# Nanobody mutations against translation initiation factor 1A

The target is translation initiation factor 1A from the TACK group.

Target sequence: MSKRKEDREEVERSLDAEMEELLPADELEIFGRVLEPLGKGHFRVECIDNLIRICRVRGKLRGRRAWIKRGDIVLISLWPFQRTKGDIVVRYDRQQVEWLIEKGYIPRDWATLEEG

Starting nanobody, numbered sequentially along the chain: QVQLVESGGGSVQAGGSLRLSCAASGQNLIIYAYGWFRQAPGKEREGVAALRPAGDVTYYADSVKGRFTVSLDNAKNTVYLQMNSLKPEDTALYYCAASLRPPLSWDDPEKYNYWGQGTQVTVSA

The predicted pose of the binder on its target:
């Protein structure tokens, strides 16, 4: 009991530090959830500002575009001169999504849009 | 960038109510966290209430819990602080603040990047 509580608190502190590097860096980054793949590394994404954008996988996620699916929670880097489009720069795992919901960064009902 | 303008301060007798408003302007306002802070003469600025609109999460200082309510009207881009059952110790200059990277410590004023000018609340016995 005591050992498990210590481990949980240590993981939570480590997750706080990890998430600081994964949160929006400026006004050009925004959370989204993937609605559907569109092919060729493009996805339809619903963002927390209630706008739907066409986003493509970028950076270190390019080799993992087939793993991005409906229901995934992502961070979008908006194109500065065409903010109806963006790049998917982070895909959050389950633990990270739970963290985002608990801290209030994304709507609670986004956790219920699971694999469909 | 976000700009914040407070209003709604004034004088009221103990037991009364006031509603403060914080009009926000800028783009992507939903991604910000908003906080209300207050500063009494000779005291440090302290957190009163905070809101993370995207997740609909609110926080309150123990001294105001059950009396104050923070909310957002998205149509007006305005954050409100409804203050009920006011006490003389609530007398202070009230500030609205915003942070693009909402802080883990909701009540730490050093973690907020944008501030309004403040609105005075005076509660007489």
């Amino acid at each position: 009991m005591s050992k498990r509580k210590e481990d949980r608190e240590e993981v939570e502190r480590s997750l706080d530090a990890e998430m600081e590097e994964l949160l929006p860096a400026d006004e050009l980054e925004i959370f989204g959830r993937v609605l559907e793949p569109l092919g060729k590394g493009h996805f339809r994404v619903e963002c927390i500002d209630n706008l739907i954008r066409i986003c493509r996988v970028r950076g270190k996620l390019r080799g993992r575009r087939a793993w991005i699916k409906r229901g995934d929670i992502v961070l979008i880097s908006l194109w500065p001169f065409q903010r109806t489009k963006g790049d998917i720069v982070v895909r959050y795992d389950r633990q990270q999504v739970e963290w985002l919901i608990e801290k209030g960064y994304i709507p609670r009902d986004w956790a219920t849009l699971e694999e469909g | 960038q976000v700009q914040l303008v407070e209003s709604g301060g004034g004088s009221v007798q103990a037991g009364g109510s006031l509603r403060l408003s914080c009009a926000a302007s800028g783009q992507n306002l939903i991604i910000y966290a908003y906080g209300w802070f207050r500063q009494a003469p000779g005291k440090e600025r302290e957190g009163v209430a905070a809101l993370r609109p995207a997740g609909d999460v609110t926080y309150y200082a123990d001294s105001v819990k059950g009396r104050f309510t923070v909310s957002l009207d998205n149509a007006k881009n305005t954050v409100y602080l409804q203050m009920n059952s006011l006490k003389p110790e609530d007398t202070a200059l009230y500030y609205c603040a915003a942070s693009l990277r909402p802080p883990l410590s909701w009540d730490d004023p050093e973690k907020y990047n944008y501030w309004g000018q403040g609105t005075q609340v005076t509660v007489s016995a």

All structures and effects on binding described here come from computation, not from experiment.

## Round 1: R101->W + P102->W

This double mutation in CDR3 weakens the modelled interaction relative to the starting design, which serves as the reference. There, binder R101 hydrogen-bonds to the backbone of target E20, while P102 rests against target Y105 and bonds to it through its backbone. The variant cannot be placed reliably. Two adjacent indole rings may crowd the loop, but their effects cannot be separated.

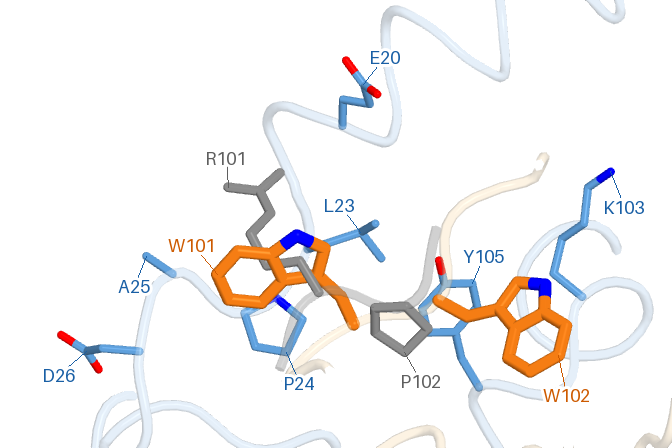
R101->W + P102->W overlaid on the reference pose near target E20 and Y105, with old side chains gray, new ones orange and target residues blue. The close-ups each come from a single predicted structure, whose polar contacts are dashed; some don't hold up in repeat predictions, and the text doesn't count them.

## Round 2: P102->K

Computed binding goes down with P102->K, and the binding geometry becomes uncertain. Proline restrains the backbone and offers a compact nonpolar surface to target Y105. A flexible, charged lysine probably suits this aromatic neighbor less well.

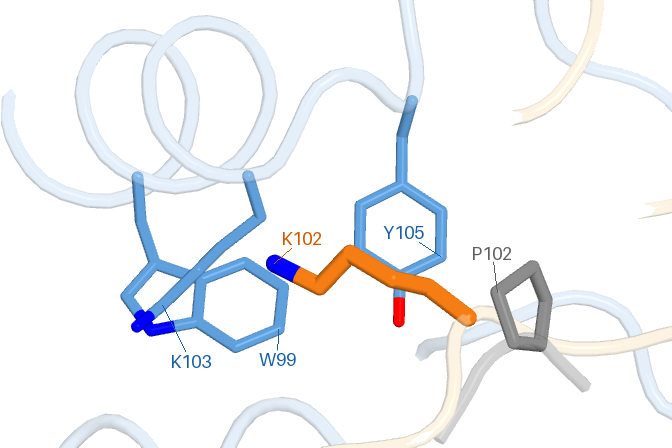
P102->K overlaid on the reference pose, beside target W99, K103 and Y105.

## Round 3: G55->D

G55->D in CDR2 is expected to reduce affinity. Binder G55 and target G104 share a hydrogen bond between their backbones, and the variant has no dependable pose. Such a close approach may need glycine's small size or its access to unusual backbone angles.

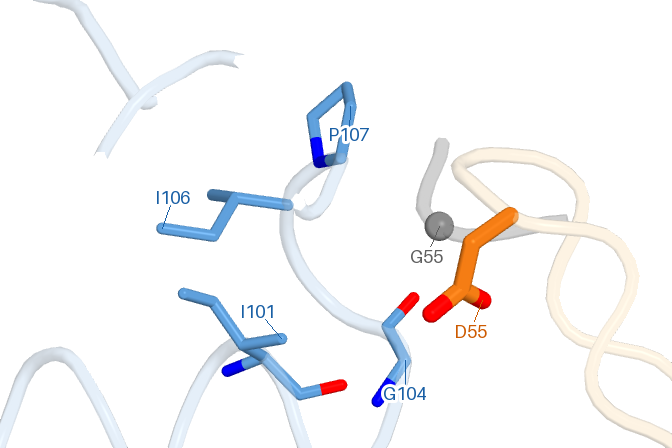
G55->D near target G104, I106 and P107.

## Round 4: I30->R + A54->K

Together, I30->R + A54->K are expected to hurt. Binder I30 in CDR1 lies against target I48 and D49, and A54 in CDR2 only grazes I48 and the G104–P107 loop. Although arginine could in principle pair with D49, no convincing complex emerges. One or both long, charged side chains may fit poorly on this largely nonpolar surface.

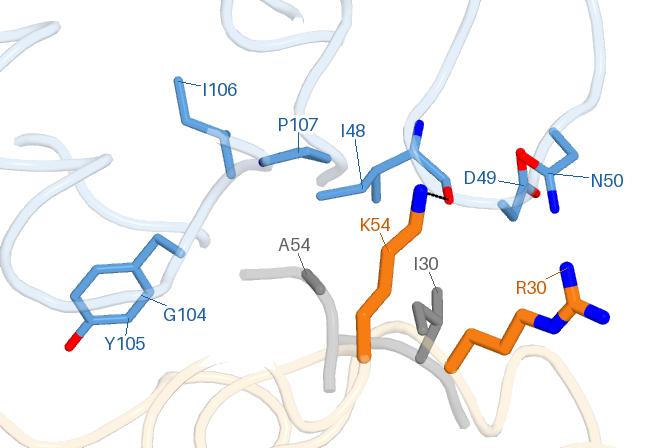
I30->R + A54->K near target I48, D49, Y105 and I106.

## Round 5: G55->S + V57->R

The modelled interaction gets weaker with G55->S + V57->R, so the starting design remains the reference. Both original residues meet target G104, G55 by its backbone bond and V57 by nonpolar contact. The variant's placement is unreliable. Round 3 makes the loss of glycine a suspect, without clearing the arginine.

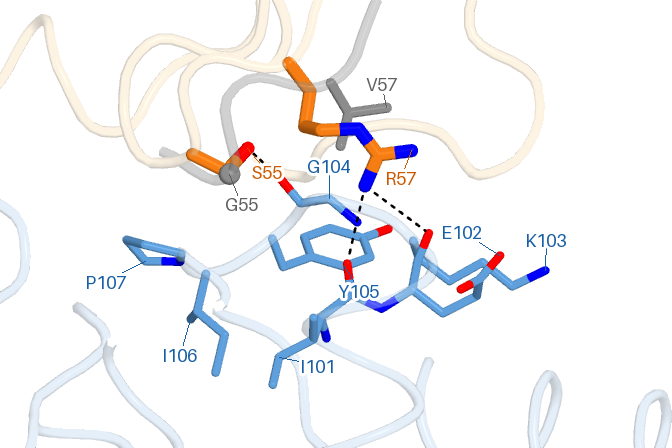
G55->S + V57->R beside target E102, K103 and G104.

## Round 6: P102->L

P102->L leaves computed binding about the same and is not kept. Leucine preserves the backbone hydrogen bond to target Y105 but loses proline's packing against it, while binder R52 gains contact with that tyrosine. The two changes may offset each other.

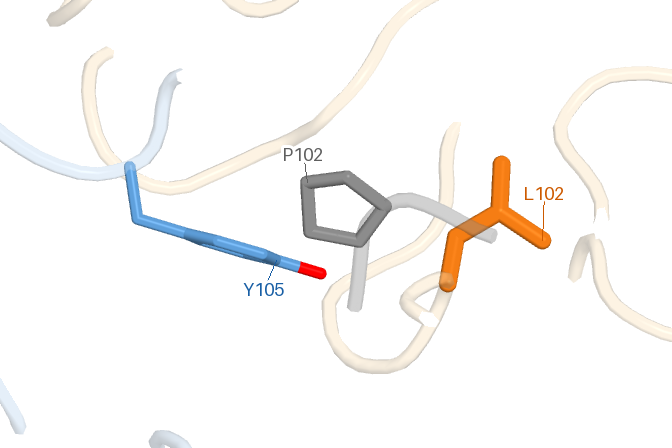
P102->L next to target Y105.

## Round 7: L29->Y + V57->R

L29->Y + V57->R is expected to enhance affinity, and this variant becomes the reference. Binder L29 in CDR1 has no stable target contact, whereas Y29 lays its ring against target E27. R57 retains valine's contact with target G104 and reaches farther, hydrogen-bonding to the backbone of E102. Arginine suits this role because its long stem can pack while its tip donates to a carbonyl.

The nanobody also shifts. Binder Q1 and N28 lose their hydrogen bonds to target E27, and Q27 loses its bond to target R83. In exchange, binder I30 meets target I30, and binder Y32 contacts target P24 and bonds to the backbone of E29. Neither mutation can be credited alone, but arginine's acceptance here points further toward G55->S as the problem in round 5.

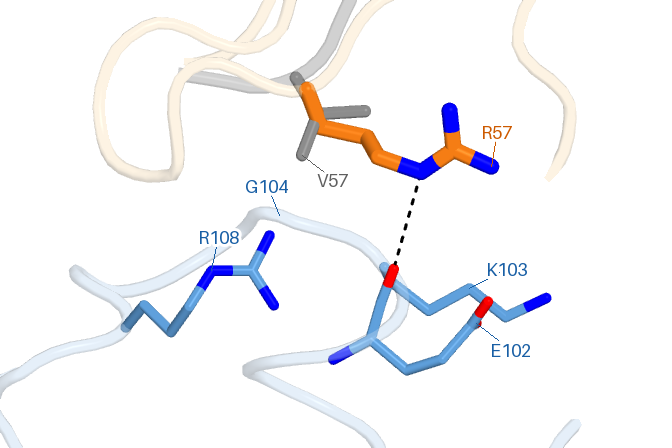
V57->R with target E102, K103, G104 and R108.

## Round 8: Y29->F + G55->E

Computed binding falls sharply with Y29->F + G55->E, and the pose is no longer well defined. Phenylalanine keeps the ring that meets target E27 but lacks the hydroxyl. Glutamate adds bulk and charge where binder G55 bonds to target G104. The resemblance to G55->D suggests that it contributes to the loss.

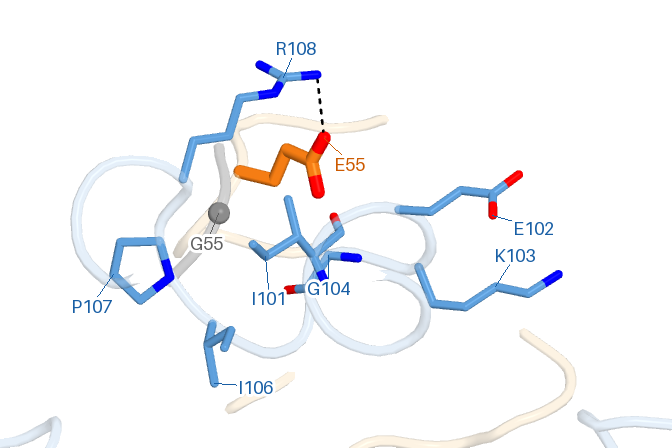
G55->E near target E102, G104 and P107.

## Round 9: Y32->W + A54->V

A much weaker modelled interaction follows from Y32->W + A54->V. In the reference, binder Y32 sits among target P24, F31 and I48 and hydrogen-bonds to the backbone of E29, while A54 touches target I106. Both replacements are larger, so crowding could explain why the variant finds no clear placement.

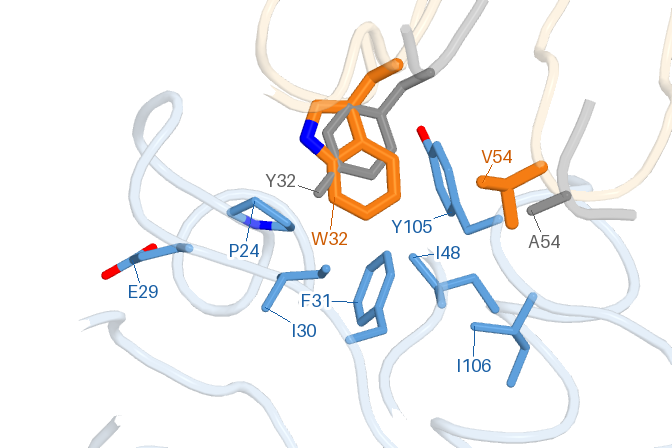
Y32->W + A54->V among target P24, F31, I48 and I106.

## Round 10: Y32->F + G55->L

Y32->F + G55->L is expected to hurt severely, and it leaves the pose in doubt. Phenylalanine lacks the hydroxyl that probably makes binder Y32's bond to target E29. Leucine puts a bulky group beside the backbone bond to target G104. Either change could account for the loss.

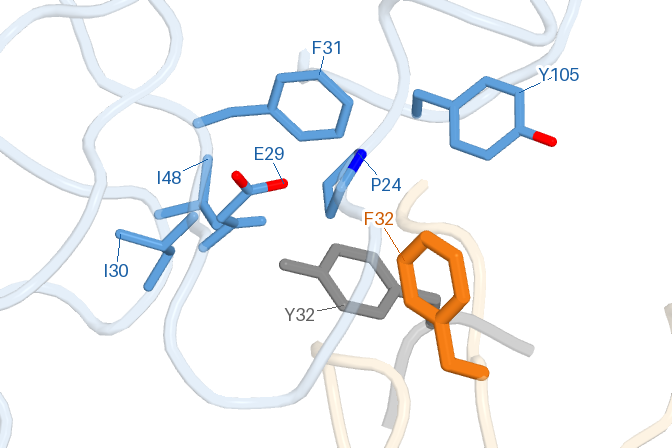
Y32->F near target P24, E29, F31 and I48.

## Round 11: P102->V

With P102->V, computed binding goes down. In the shifted pose, binder P102 nestles against target L23, P24, F31 and Y105, and valine touches the same residues. Elsewhere, binder A54 loses contact with target I106. The local contacts do not explain the decline, though proline may hold the loop in a better shape.

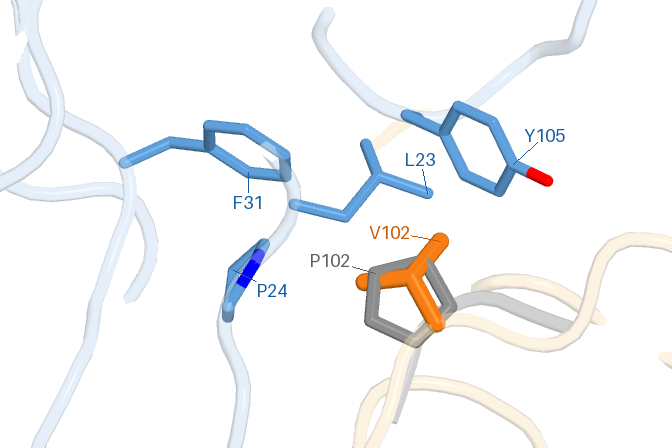
P102->V against target L23, P24, F31 and Y105.

## Round 12: N113->K

N113->K in CDR3 is expected to help, and it joins the reference. Neither asparagine nor lysine makes a lasting contact with the target, so direct interactions offer no explanation. Long-range attraction to the target's acidic residues is possible but unproven.

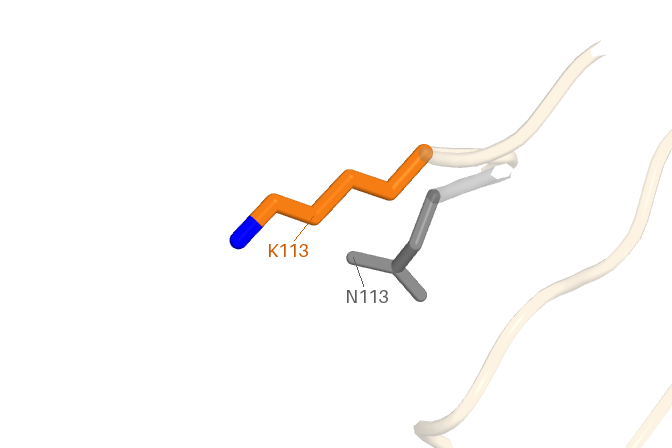
N113->K, with no target residue close enough to be drawn.

## Round 13: R52->L + A54->P

The modelled interaction gets stronger with R52->L + A54->P, and both mutations are carried forward. Binder R52 lies against target Y105 and hydrogen-bonds to it and to the backbone of K103. L52 gives up those bonds and presses against G104 and Y105. At binder position 54, proline keeps alanine's contact with Y105 and exchanges target I106 for I48. Meanwhile, binder Y32 loses contact with I48, and R57 with K103.

Closer nonpolar fit and a stiffer CDR2 plausibly outweigh the lost bonds, although each mutation's share is unknown.

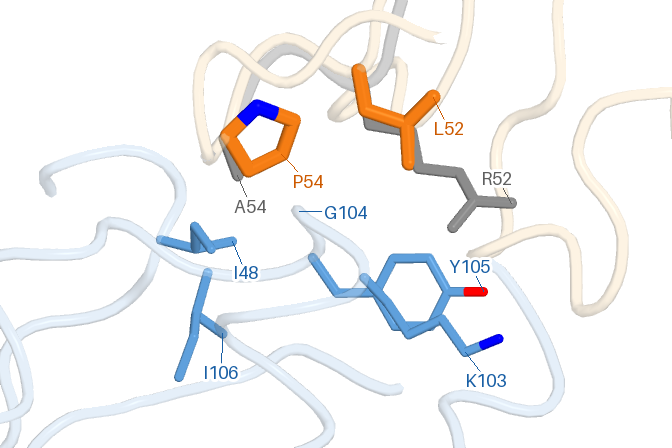
R52->L + A54->P beside target I48, G104 and Y105.

## Round 14: Y32->N + R57->F

Y32->N + R57->F is expected to reduce affinity greatly. Asparagine removes the ring that binder Y32 sets against target F31. Phenylalanine's side chain cannot reproduce binder R57's hydrogen bond to the backbone of target E102. The variant has no trustworthy pose, and either loss may be responsible.

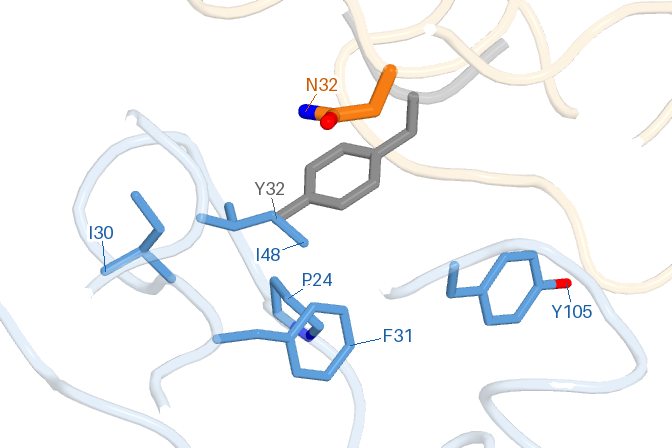
Y32->N overlaid on the reference pose, near target P24, F31 and I48.

## Round 15: G55->I + P102->R

Computed binding drops steeply with G55->I + P102->R, and the complex cannot be modelled with confidence. Isoleucine adds a branched side chain where binder G55 meets target G104. Arginine brings charge to binder P102's site against target P24, F31 and Y105. Rounds 2 and 3 suggest that both changes are unfavorable.

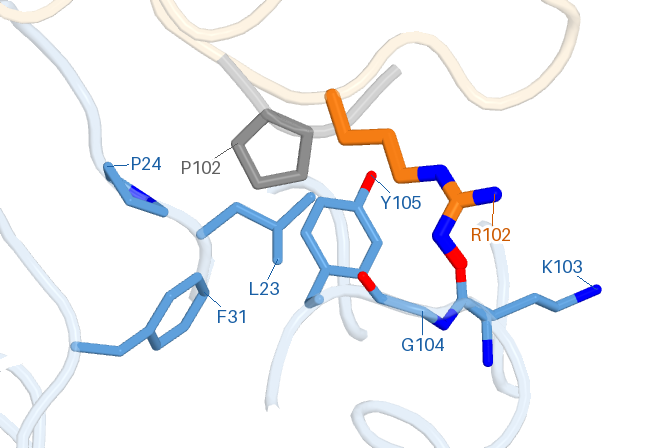
P102->R near target P24, F31 and Y105.

## What the predictions favor

The best design is the reference from round 13, carrying L29->Y + R52->L + A54->P + V57->R + N113->K. Its modelled interaction is far stronger than that of the starting design, and its interface is predicted with confidence.

Final sequence: QVQLVESGGGSVQAGGSLRLSCAASGQNYIIYAYGWFRQAPGKEREGVAALLPPGDRTYYADSVKGRFTVSLDNAKNTVYLQMNSLKPEDTALYYCAASLRPPLSWDDPEKYKYWGQGTQVTVSA

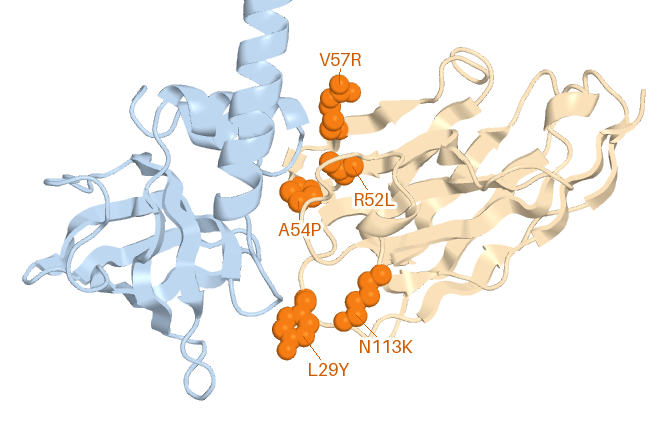
The final complex, with the target pale blue, the binder pale orange and side chains that differ from the start as orange spheres.

The predictions favor a binder that fits closely around target G104 and Y105. In CDR2, this means nonpolar L52 and P54, glycine at 55 for the backbone bond to G104, and long hydrogen-bonding side chains, R57 and Y59, to reach the backbones of target E102 and K103.

In CDR1, binder Y29 supplies a ring against target E27 and a hydrogen bond to R83. Binder I30 covers target I48 and D49, and Y32 provides aromatic contact with F31.

In CDR3, the compact ring of P102 fits against target P24, F31 and Y105, while the backbone of P103 bonds to Y105. Binder R101 bonds to the backbone of target A25, L100 meets E27, and L104 rests against E20, L23 and W99. Lysine is favored at binder position 113, without a visible partner.

The predictions argue most clearly against replacing binder G55 or putting a charge at 102, where even nonpolar substitutes bring no gain. Replacing Y32 also looks risky, although it is only ever changed alongside another residue.